# Designing an antibody against a DUF503 protein

Our target is a DUF503 domain-containing protein, and the sequence may cover just one domain. The site we are looking at spans a helical face and neighbouring strands, mixing acidic side chains with hydrophobic ones. Our binder is an antibody Fv.

Here is the target: MFELIIKAIEVQLFIFNAYSLKDKRSVVRSLIEKIKNRFNVSICETDNLSLWNKATIAIACVSNAAAHCDQIMDKVINFIDGDDRVEVTNISTIM

And here is the starting binder: VH: QVQLQQSGTELKKPGASVKISCKATGYSITTSSFEWIKQRPGHGLEWIGEIMPAGGETNYNENFKGKATFTANTSSNTVYMQLSSLTSEDSAVYYCARDYRDSYIGYWGQGTLVTVSA VL: DIVMTQSQKFMSTSVGDRVSVTCKASQNGIYLVAWYQEKPGQSPKTLIYSKSKRFSGVPDRFTGSASGTDFTLTITNVQSEDLAEYFCQQYQTKEYTFGGGTKLEIK

Structure prediction before any mutation:
Amino acid sequence: MFELIIKAIEVQLFIFNAYSLKDKRSVVRSLIEKIKNRFNVSICETDNLSLWNKATIAIACVSNAAAHCDQIMDKVINFIDGDDRVEVTNISTIM
Amino acid sequence: QVQLQQSGTELKKPGASVKISCKATGYSITTSSFEWIKQRPGHGLEWIGEIMPAGGETNYNENFKGKATFTANTSSNTVYMQLSSLTSEDSAVYYCARDYRDSYIGYWGQGTLVTVSA
Amino acid sequence: DIVMTQSQKFMSTSVGDRVSVTCKASQNGIYLVAWYQEKPGQSPKTLIYSKSKRFSGVPDRFTGSASGTDFTLTITNVQSEDLAEYFCQQYQTKEYTFGGGTKLEIK
């Protein structure tokens, strides 16, 4: 059975030890690049672009199985949780 | 150190109302969001809702709409919950709690026992 | 609503043991789960947030973990002061919901 599954979430982050927008952007860009290199997802920063210690990133997965998207999202969230520069404060479903 | 101090035990008759206070110390309530939680023996914990004092925004559990009303007074650094039209089902311990980073509960008040009986 | 189910209402253990309290979410995609400890005569205290992160001041013998919809609070080297009721909570999707609680007794 073949079907198209698209899942997307927004993740809000608190960034520790950010003293400028430049510090925050460095952390967020680093995190996004690490995620892109390890997981088959589309990802970008979508909100809180002017805040020093908060960021919002959107993550999307495409698959032919809902369980596969769920597994990828679980792994991405766990990867973010392992980064001590940030803390996940909120998650919401876009799609 | 006590960070959230709630008002004391309330004994009420059916049909009355009660207003529970929750005073914060050591920080301004405008820097946090606050949750209200109900606990009855044998019923566990129920989320009543939340208030964000800085903007005055509130969110209520559907089961408590019309029952609970949240307010805040930034001058006294206190959040409040009023329960209206009390019944025996409202007999419980009520907690206020402070969210950390507008996310998870970090600190709980000591609880306020409300007893409703004829 | 997301239902958080703690199927064991009571558990009994001994000082020095390892015990696990379980909590199951009614759907996938729940990541923001907390655990609270309520000792007799005291208000709840936060132990774990974000399924596995220890709140400030919580001993490292308390650990949180997750697999799919199953969330676990593990207590190693159980102490007599761990006599309490333990609650899970999801704080991701409103309306926020708690598990029914698990009362841990120490022999």
């Amino acid at each position: 059975m073949f079907e198209l599954i698209i899942k997307a979430i927004e993740v809000q982050l608190f960034i520790f030890n950010a003293y400028s927008l430049k510090d925050k952007r460095s952390v967020v860009r680093s995190l996004i690049e690490k995620i892109k290199n390890r997981f088959n997802v589309s990802i970008c920063e979508t909100d809180n672009l002017s805040l020093w210690n908060k960021a919002t990133i959107a993550i999307a997965c495409v698959s032919n199985a809902a369980a596969h998207c769920d597994q990828i999202m679980d792994k991405v969230i766990n990867f973010i949780d392992g980064d001590d520069r940030v803390e996940v404060t909120n998650i919401s479903t876009i799609m | 150190q006590v960070q959230l101090q709630q008002s004391g035990t309330e004994l009420k008759k059916p049909g009355a109302s009660v207003k529970i206070s929750c005073k914060a110390t050591g920080y301004s309530i405008t820097t946090s969001s606050f949750e209200w939680i109900k606990q009855r023996p044998g019923h566990g914990l129920e989320w009543i809702g939340e208030i964000m004092p800085a903007g005055g925004e509130t969110n209520y559990n559907e089961n408590f709409k019309g029952k609970a009303t949240f307010t805040a007074n930034t001058s006294s650094n206190t959040v409040y919950m009023q329960l209206s039209s009390l019944t025996s089902e409202d007999s419980a311990v009520y907690y206020c709690a402070r969210d950390y980073r507008d996310s998870y509960i970090g600190y709980w008040g000591q609880g306020t026992l409300v007893t409703v009986s004829a | 609503d997301i239902v958080m189910t703690q199927s064991q209402k009571f558990m009994s253990t001994s000082v020095g043991d390892r015990v696990s309290v379980t909590c199951k979410a009614s759907q996938n995609g729940i990541y923001l789960v907390a655990w609270y400890q309520e000792k007799p005569g005291q208000s709840p205290k936060t132990l774990i947030y974000s399924k596995s992160k220890r709140f400030s001041g919580v001993p490292d013998r308390f650990t949180g973990s997750a697999s799919g919809t199953d969330f676990t609070l593990t207590i190693t080297n159980v102490q007599s002061e761990d006599l309490a009721e333990y609650f899970c909570q999801q704080y991701q999707t409103k309306e926020y919901t708690f598990g029914g609680g698990t009362k841990l007794e120490i022999k």

Every structure and binding effect you will see is computed, with nothing measured. H: and L: mark the binder's heavy and light chains, target residues have no prefix, and numbering runs sequentially along each chain. We compare each variant with the parent sequence, meaning the best design up to that point.

## 1. L:Y31E

We begin in CDR-L1, where L:Y31 hydrogen-bonds to D74 and rests against D74, I77 and I91. Compared with the parent sequence, L:Y31E produces much looser predicted binding. No reliable complex emerges. Glutamate probably suffers twice, losing the ring and bringing negative charge toward an aspartate.

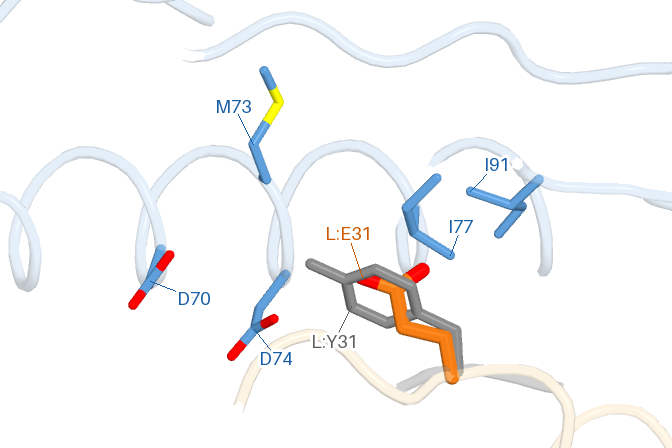
L:Y31E is laid onto the parent's pose near D74, I77 and I91, with the old side chain gray, the new one orange and target residues blue. Throughout, dashed lines are the polar contacts of just the one model drawn; a bond that most other predictions lack is treated as absent in the text.

## 2. L:K51Q

In CDR-L2, L:K51 makes a hydrogen bond to N78 and a salt bridge with D81. We classify L:K51Q as strongly affinity-reducing in the prediction, and its placement is uncertain. Glutamine can still hydrogen-bond, so the missing positive charge is a likely cause.

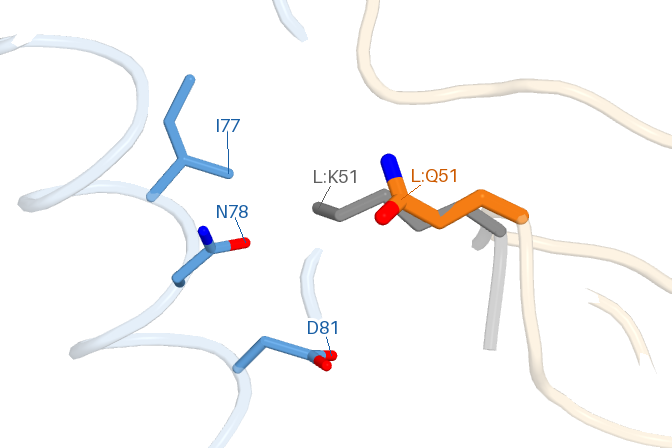
L:K51Q is shown with I77, N78 and D81.

## 3. L:S50H

Next door, L:S50 only grazes D81. Here's what L:S50H does to this binder: it sharply lowers predicted affinity. The antibody finds no dependable position, perhaps because a ring cannot fit where serine does. A lightly engaged residue may still have little room around it.

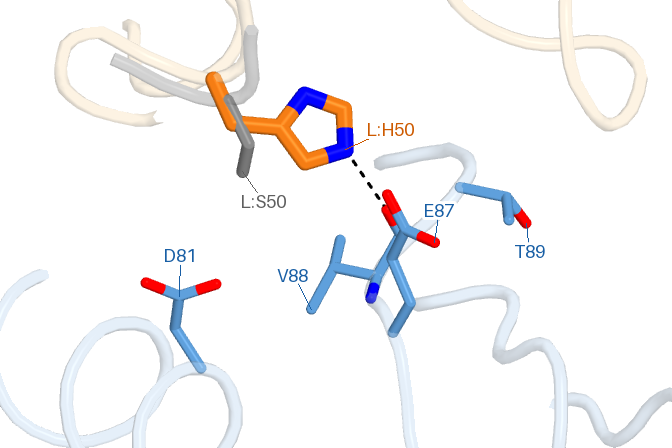
L:S50H appears beside D81, E87, V88 and T89.

## 4. L:Y31P

Now L:Y31P replaces the tyrosine that meets D74, I77 and I91. With the parent sequence as the baseline, it greatly lowers computed affinity, leaving the binding mode unresolved. Proline offers neither the reach nor the hydrogen-bond donor, and it may distort the loop.

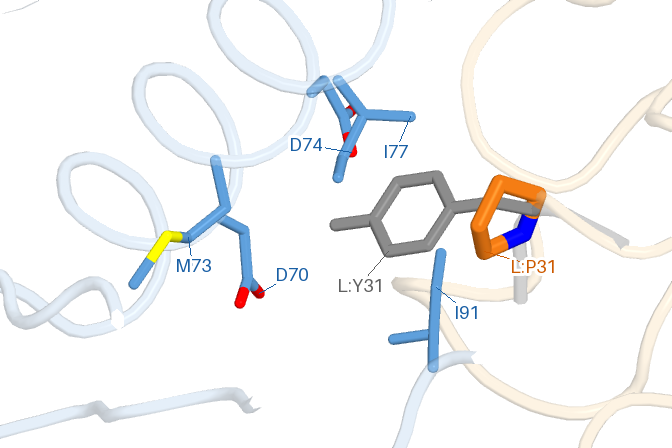
L:Y31P is overlaid on the parent's pose, with D74, I77 and I91 nearby.

## 5. L:Y31L

L:Y31L puts an aliphatic side chain in place of that same ring and its bond to D74. As far as predicted binding goes, this is highly detrimental. We get no trustworthy arrangement, which suggests that hydrophobicity alone is insufficient, even beside the target's isoleucines.

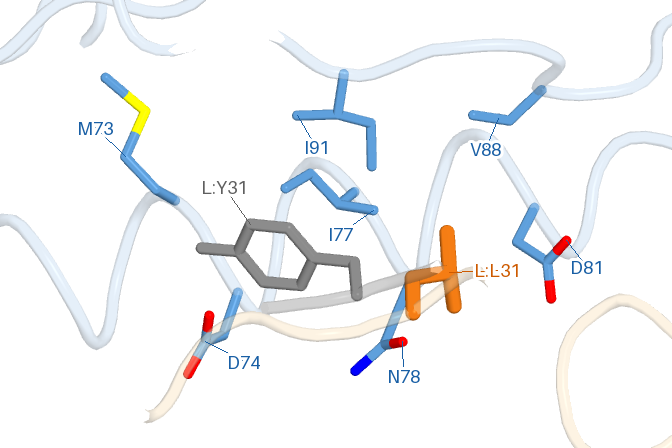
L:Y31L is drawn among residues including M73, D74, I77 and I91.

## 6. L:Y49K

L:Y49 is a framework residue that lies against E87 and hydrogen-bonds to it. Set against the parent sequence, L:Y49K gives far looser modelled binding, with no settled orientation. You might expect lysine to suit a glutamate, but a flexible chain apparently cannot stand in for the ring and its well-placed hydroxyl.

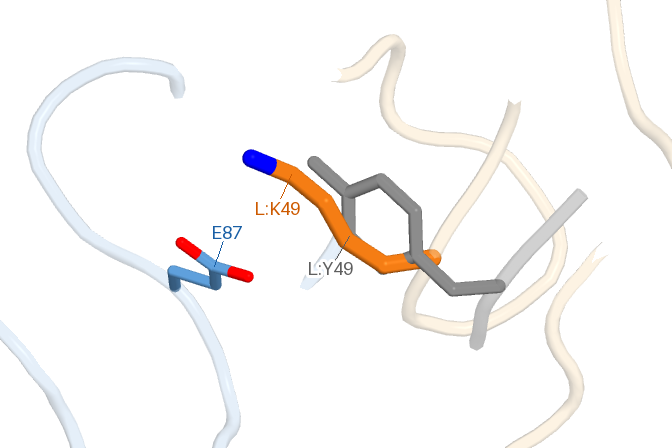
L:Y49K is shown with E87.

## 7. H:S103L

Over in CDR-H3, H:S103 touches T89 and hydrogen-bonds to its backbone. H:S103L falls in the strongly affinity-reducing class, as predicted, and the complex is poorly defined. Leucine has no hydroxyl, and its bulk probably prevents a close approach to the strand.

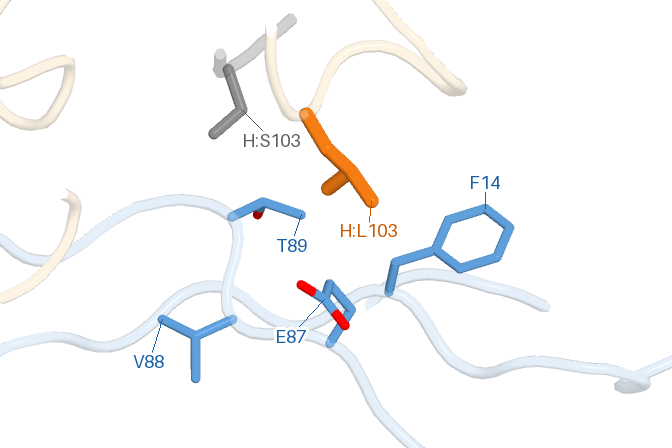
H:S103L appears with F14, E87, V88 and T89.

## 8. H:S103H

H:S103H exchanges that serine, the partner of the T89 backbone, for a polar ring. What does it do? It lowers expected affinity steeply, and yields no credible docking. Histidine can form hydrogen bonds, so the trouble is more likely its size or geometry.

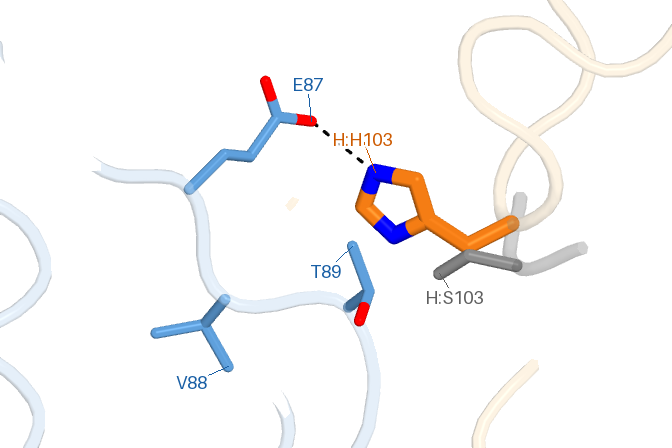
H:S103H is drawn alongside E87, V88 and T89.

## 9. L:Y49Q

L:Y49Q offers an amide in place of the tyrosine bonded to E87. Taking the parent sequence as baseline, predicted affinity drops a long way. The new contacts cannot be trusted. Together with lysine, this suggests that polarity is not enough and that the ring's shape matters.

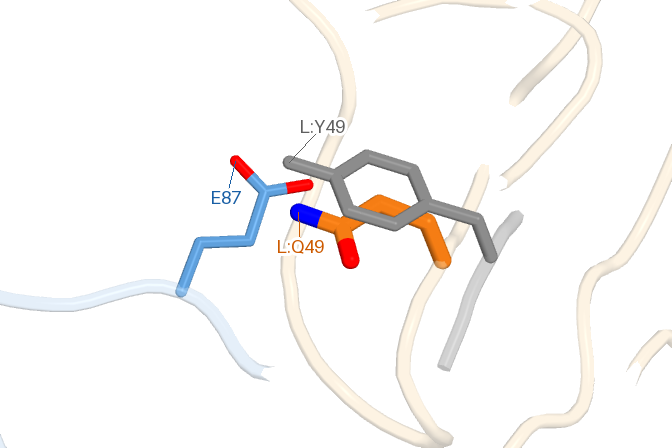
L:Y49Q is pictured with E87.

## 10. L:K51Y

L:K51Y swaps the lysine serving N78 and D81 for an aromatic residue. For computed binding, the replacement is severely detrimental, and no convincing complex forms. Tyrosine and glutamine differ in shape but both lack charge, which again points to the salt bridge.

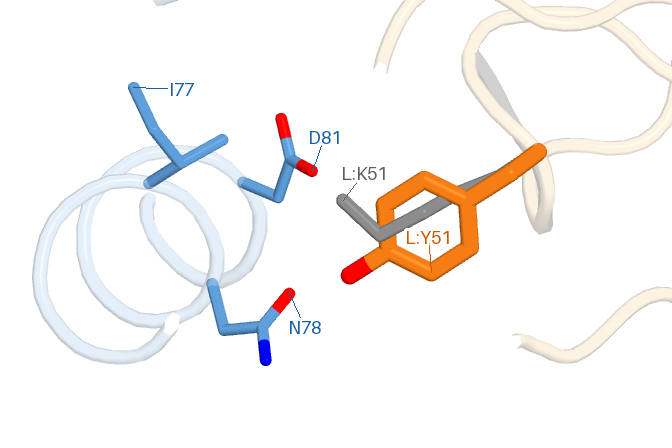
L:K51Y is superimposed on the parent's pose near I77, N78 and D81.

## 11. L:L32V

Back in CDR-L1, L:L32 nestles against N90 and I91. Relative to the parent sequence, L:L32V produces much looser predicted binding. Where the antibody sits becomes unclear. Valine is shorter and branches nearer the backbone, so it may fail to reach the strand.

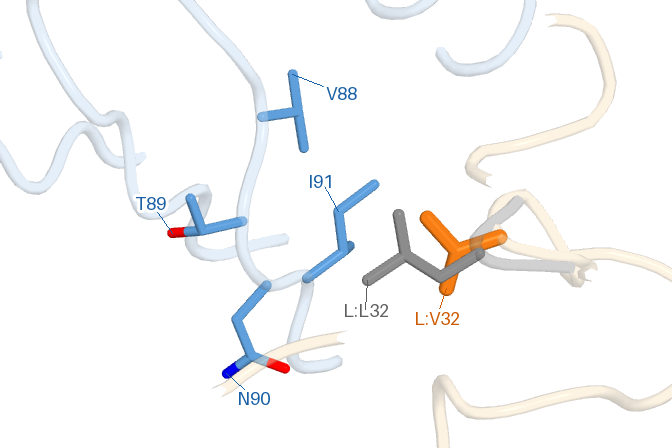
L:L32V is shown with V88, T89, N90 and I91.

## 12. L:K53N

L:K53, in CDR-L2, leans on D81 and hydrogen-bonds to its backbone. The prediction classes L:K53N as strongly affinity-reducing, without a dependable structure. Asparagine is plausibly too short for that bond, and it removes positive charge beside an acidic surface.

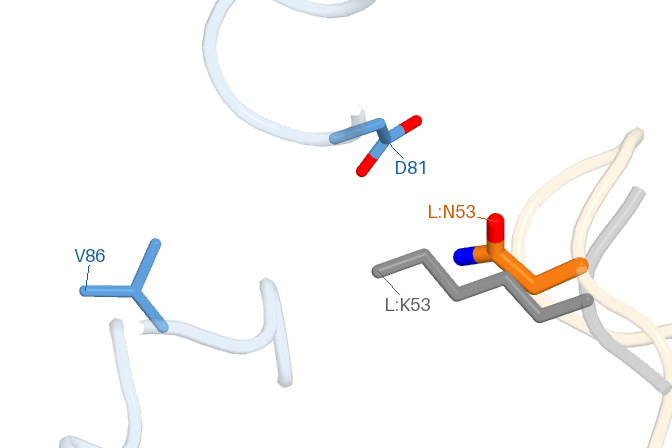
L:K53N appears near D81 and V86.

## 13. L:E95P

L:E95, in CDR-L3, has no consistent contact with the target. Here's what L:E95P does: it raises predicted affinity, and this variant becomes the parent sequence. Proline makes no lasting contact either, so contacts don't explain the gain. It might stiffen the loop, or shedding a negative charge might help against an acidic site.

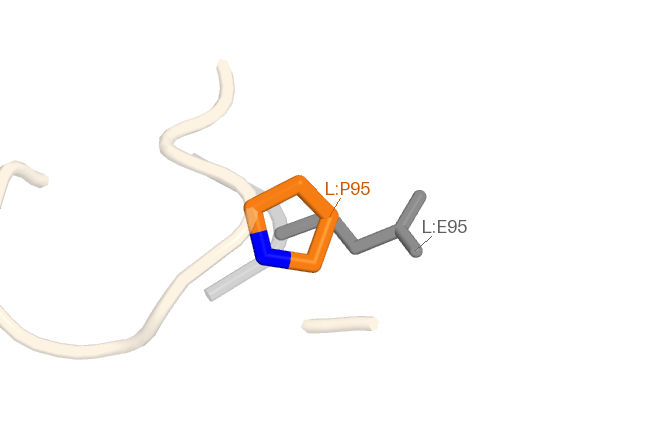
L:E95P is shown with no target residue close enough to draw.

## 14. H:S103T

H:S103T adds just a methyl group to the serine bonded to the T89 backbone. Against our new baseline, it greatly lowers modelled affinity, and the fit is left in doubt. The hydroxyl survives, so, taken with leucine and histidine, this suggests there is room for little more than serine.

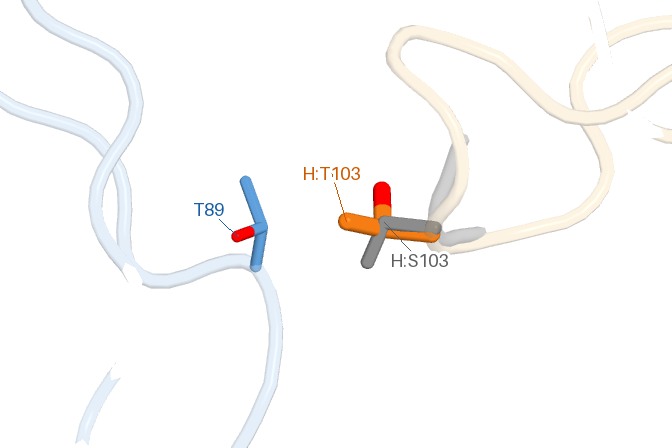
H:S103T is drawn next to T89.

## 15. L:Y31W

L:Y31W enlarges the ring that contacts D74, I77 and I91. As far as predicted binding goes, it is beneficial, and we carry it forward with L:E95P. Tryptophan retains a hydrogen bond to D74, still covers I77 and I91, and now reaches I9 and M73. Nearby, L:S50 gains a hydrogen bond to D81. The indole probably fills more of the hydrophobic patch while its NH takes over from the hydroxyl.

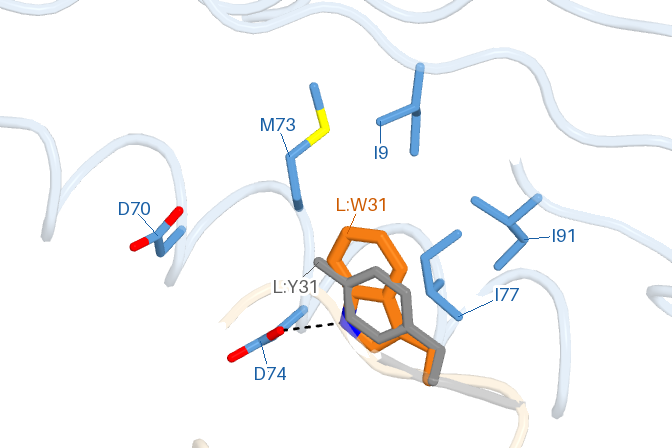
L:Y31W is shown among residues including I9, M73, D74, I77 and I91.

## 16. L:W31L

L:W31L replaces the tryptophan that spans I9, M73, I77 and I91 and bonds to D74. Compared with the parent sequence, expected binding is far looser. Once more leucine gives no reliable complex, presumably because it supplies neither a broad flat surface nor a donor.

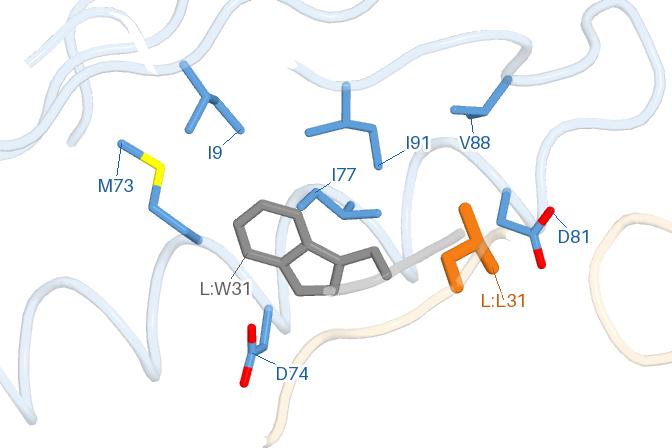
L:W31L appears with residues including I9, M73, D74, I77 and I91.

## 17. L:W31F

L:W31F puts a plain phenyl ring on that same patch beside D74. We classify it as affinity-reducing by prediction, though less drastically than leucine. Phenylalanine touches D74, I77 and I91, but loses the hydrogen bond and the reach to I9 and M73. The salt bridge with D81 also shifts from L:K51 to L:K53, which stops lying snugly against that residue. An aromatic ring seems enough to hold the complex together, with tryptophan's extra area and donor likely adding strength.

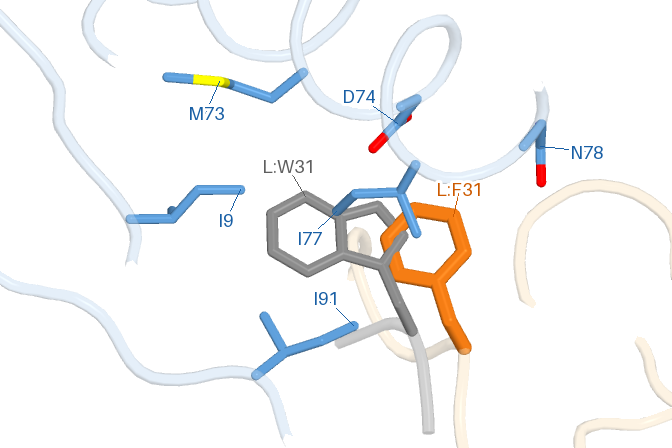
L:W31F is drawn with residues including I9, M73, D74, I77 and I91.

## 18. H:Y100I

H:Y100, in CDR-H3, makes no persistent contact with the target. And what does H:Y100I do? It raises predicted affinity, so we keep it. Isoleucine also stays out of regular contact, leaving the gain unexplained, though an effect on loop shape is possible.

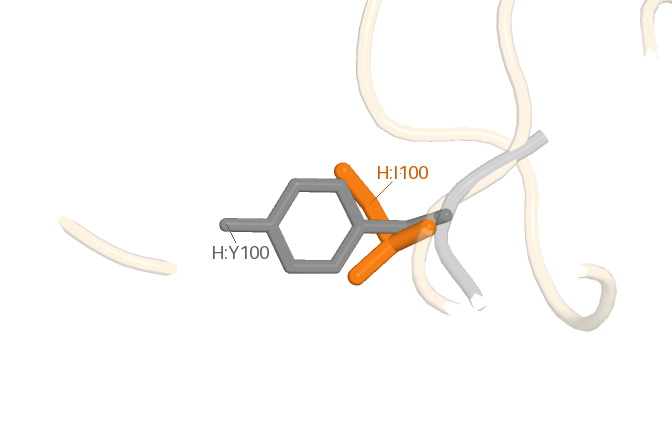
H:Y100I is shown without target residues, since none lies close enough.

## What this target wants

The best design combines L:E95P, L:Y31W and H:Y100I. Its predicted binding is far better than the starting binder's, and its interface is modelled with confidence.

Here is its sequence: VH: QVQLQQSGTELKKPGASVKISCKATGYSITTSSFEWIKQRPGHGLEWIGEIMPAGGETNYNENFKGKATFTANTSSNTVYMQLSSLTSEDSAVYYCARDIRDSYIGYWGQGTLVTVSA VL: DIVMTQSQKFMSTSVGDRVSVTCKASQNGIWLVAWYQEKPGQSPKTLIYSKSKRFSGVPDRFTGSASGTDFTLTITNVQSEDLAEYFCQQYQTKPYTFGGGTKLEIK

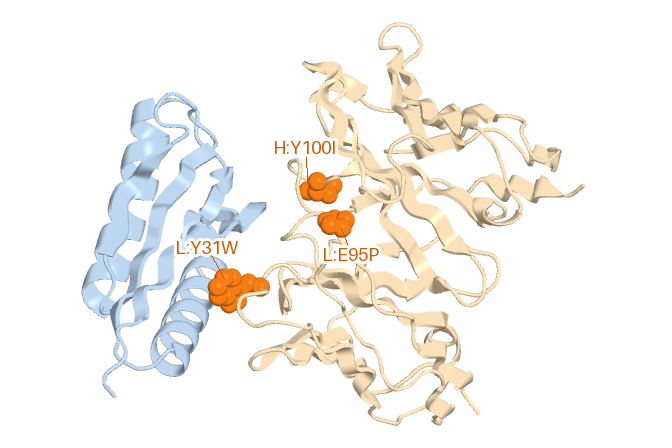
The whole final complex is shown with the target pale blue, the binder pale orange and the side chains that differ from the start as orange spheres.

So what do the predictions favor? At L:31, they favor a large aromatic with a hydrogen-bond donor, ideally tryptophan, covering I9, M73, I77 and I91 while bonding to D74. Beside it, they favor leucine at L:32 against N90 and I91. Around N78 and D81, they favor lysines at L:51 and L:53, with a small serine at L:50. E87 is best served by tyrosine at L:49, and the T89 backbone by serine at H:103.

Other modelled contacts go untested by any replacement. H:R101 lies against F14 and F16 and forms a salt bridge with E87, and L:Q92 touches I91. The final design also shows a salt bridge from H:D102 to K54, which we cannot assign to a particular replacement.

The predictions argue against losing the rings at L:31 and L:49, neutralizing either lysine, shortening L:32, or enlarging L:50 or H:103. Finally, they favor proline at L:95 and isoleucine at H:100, so loop positions outside the contact surface deserve your attention too.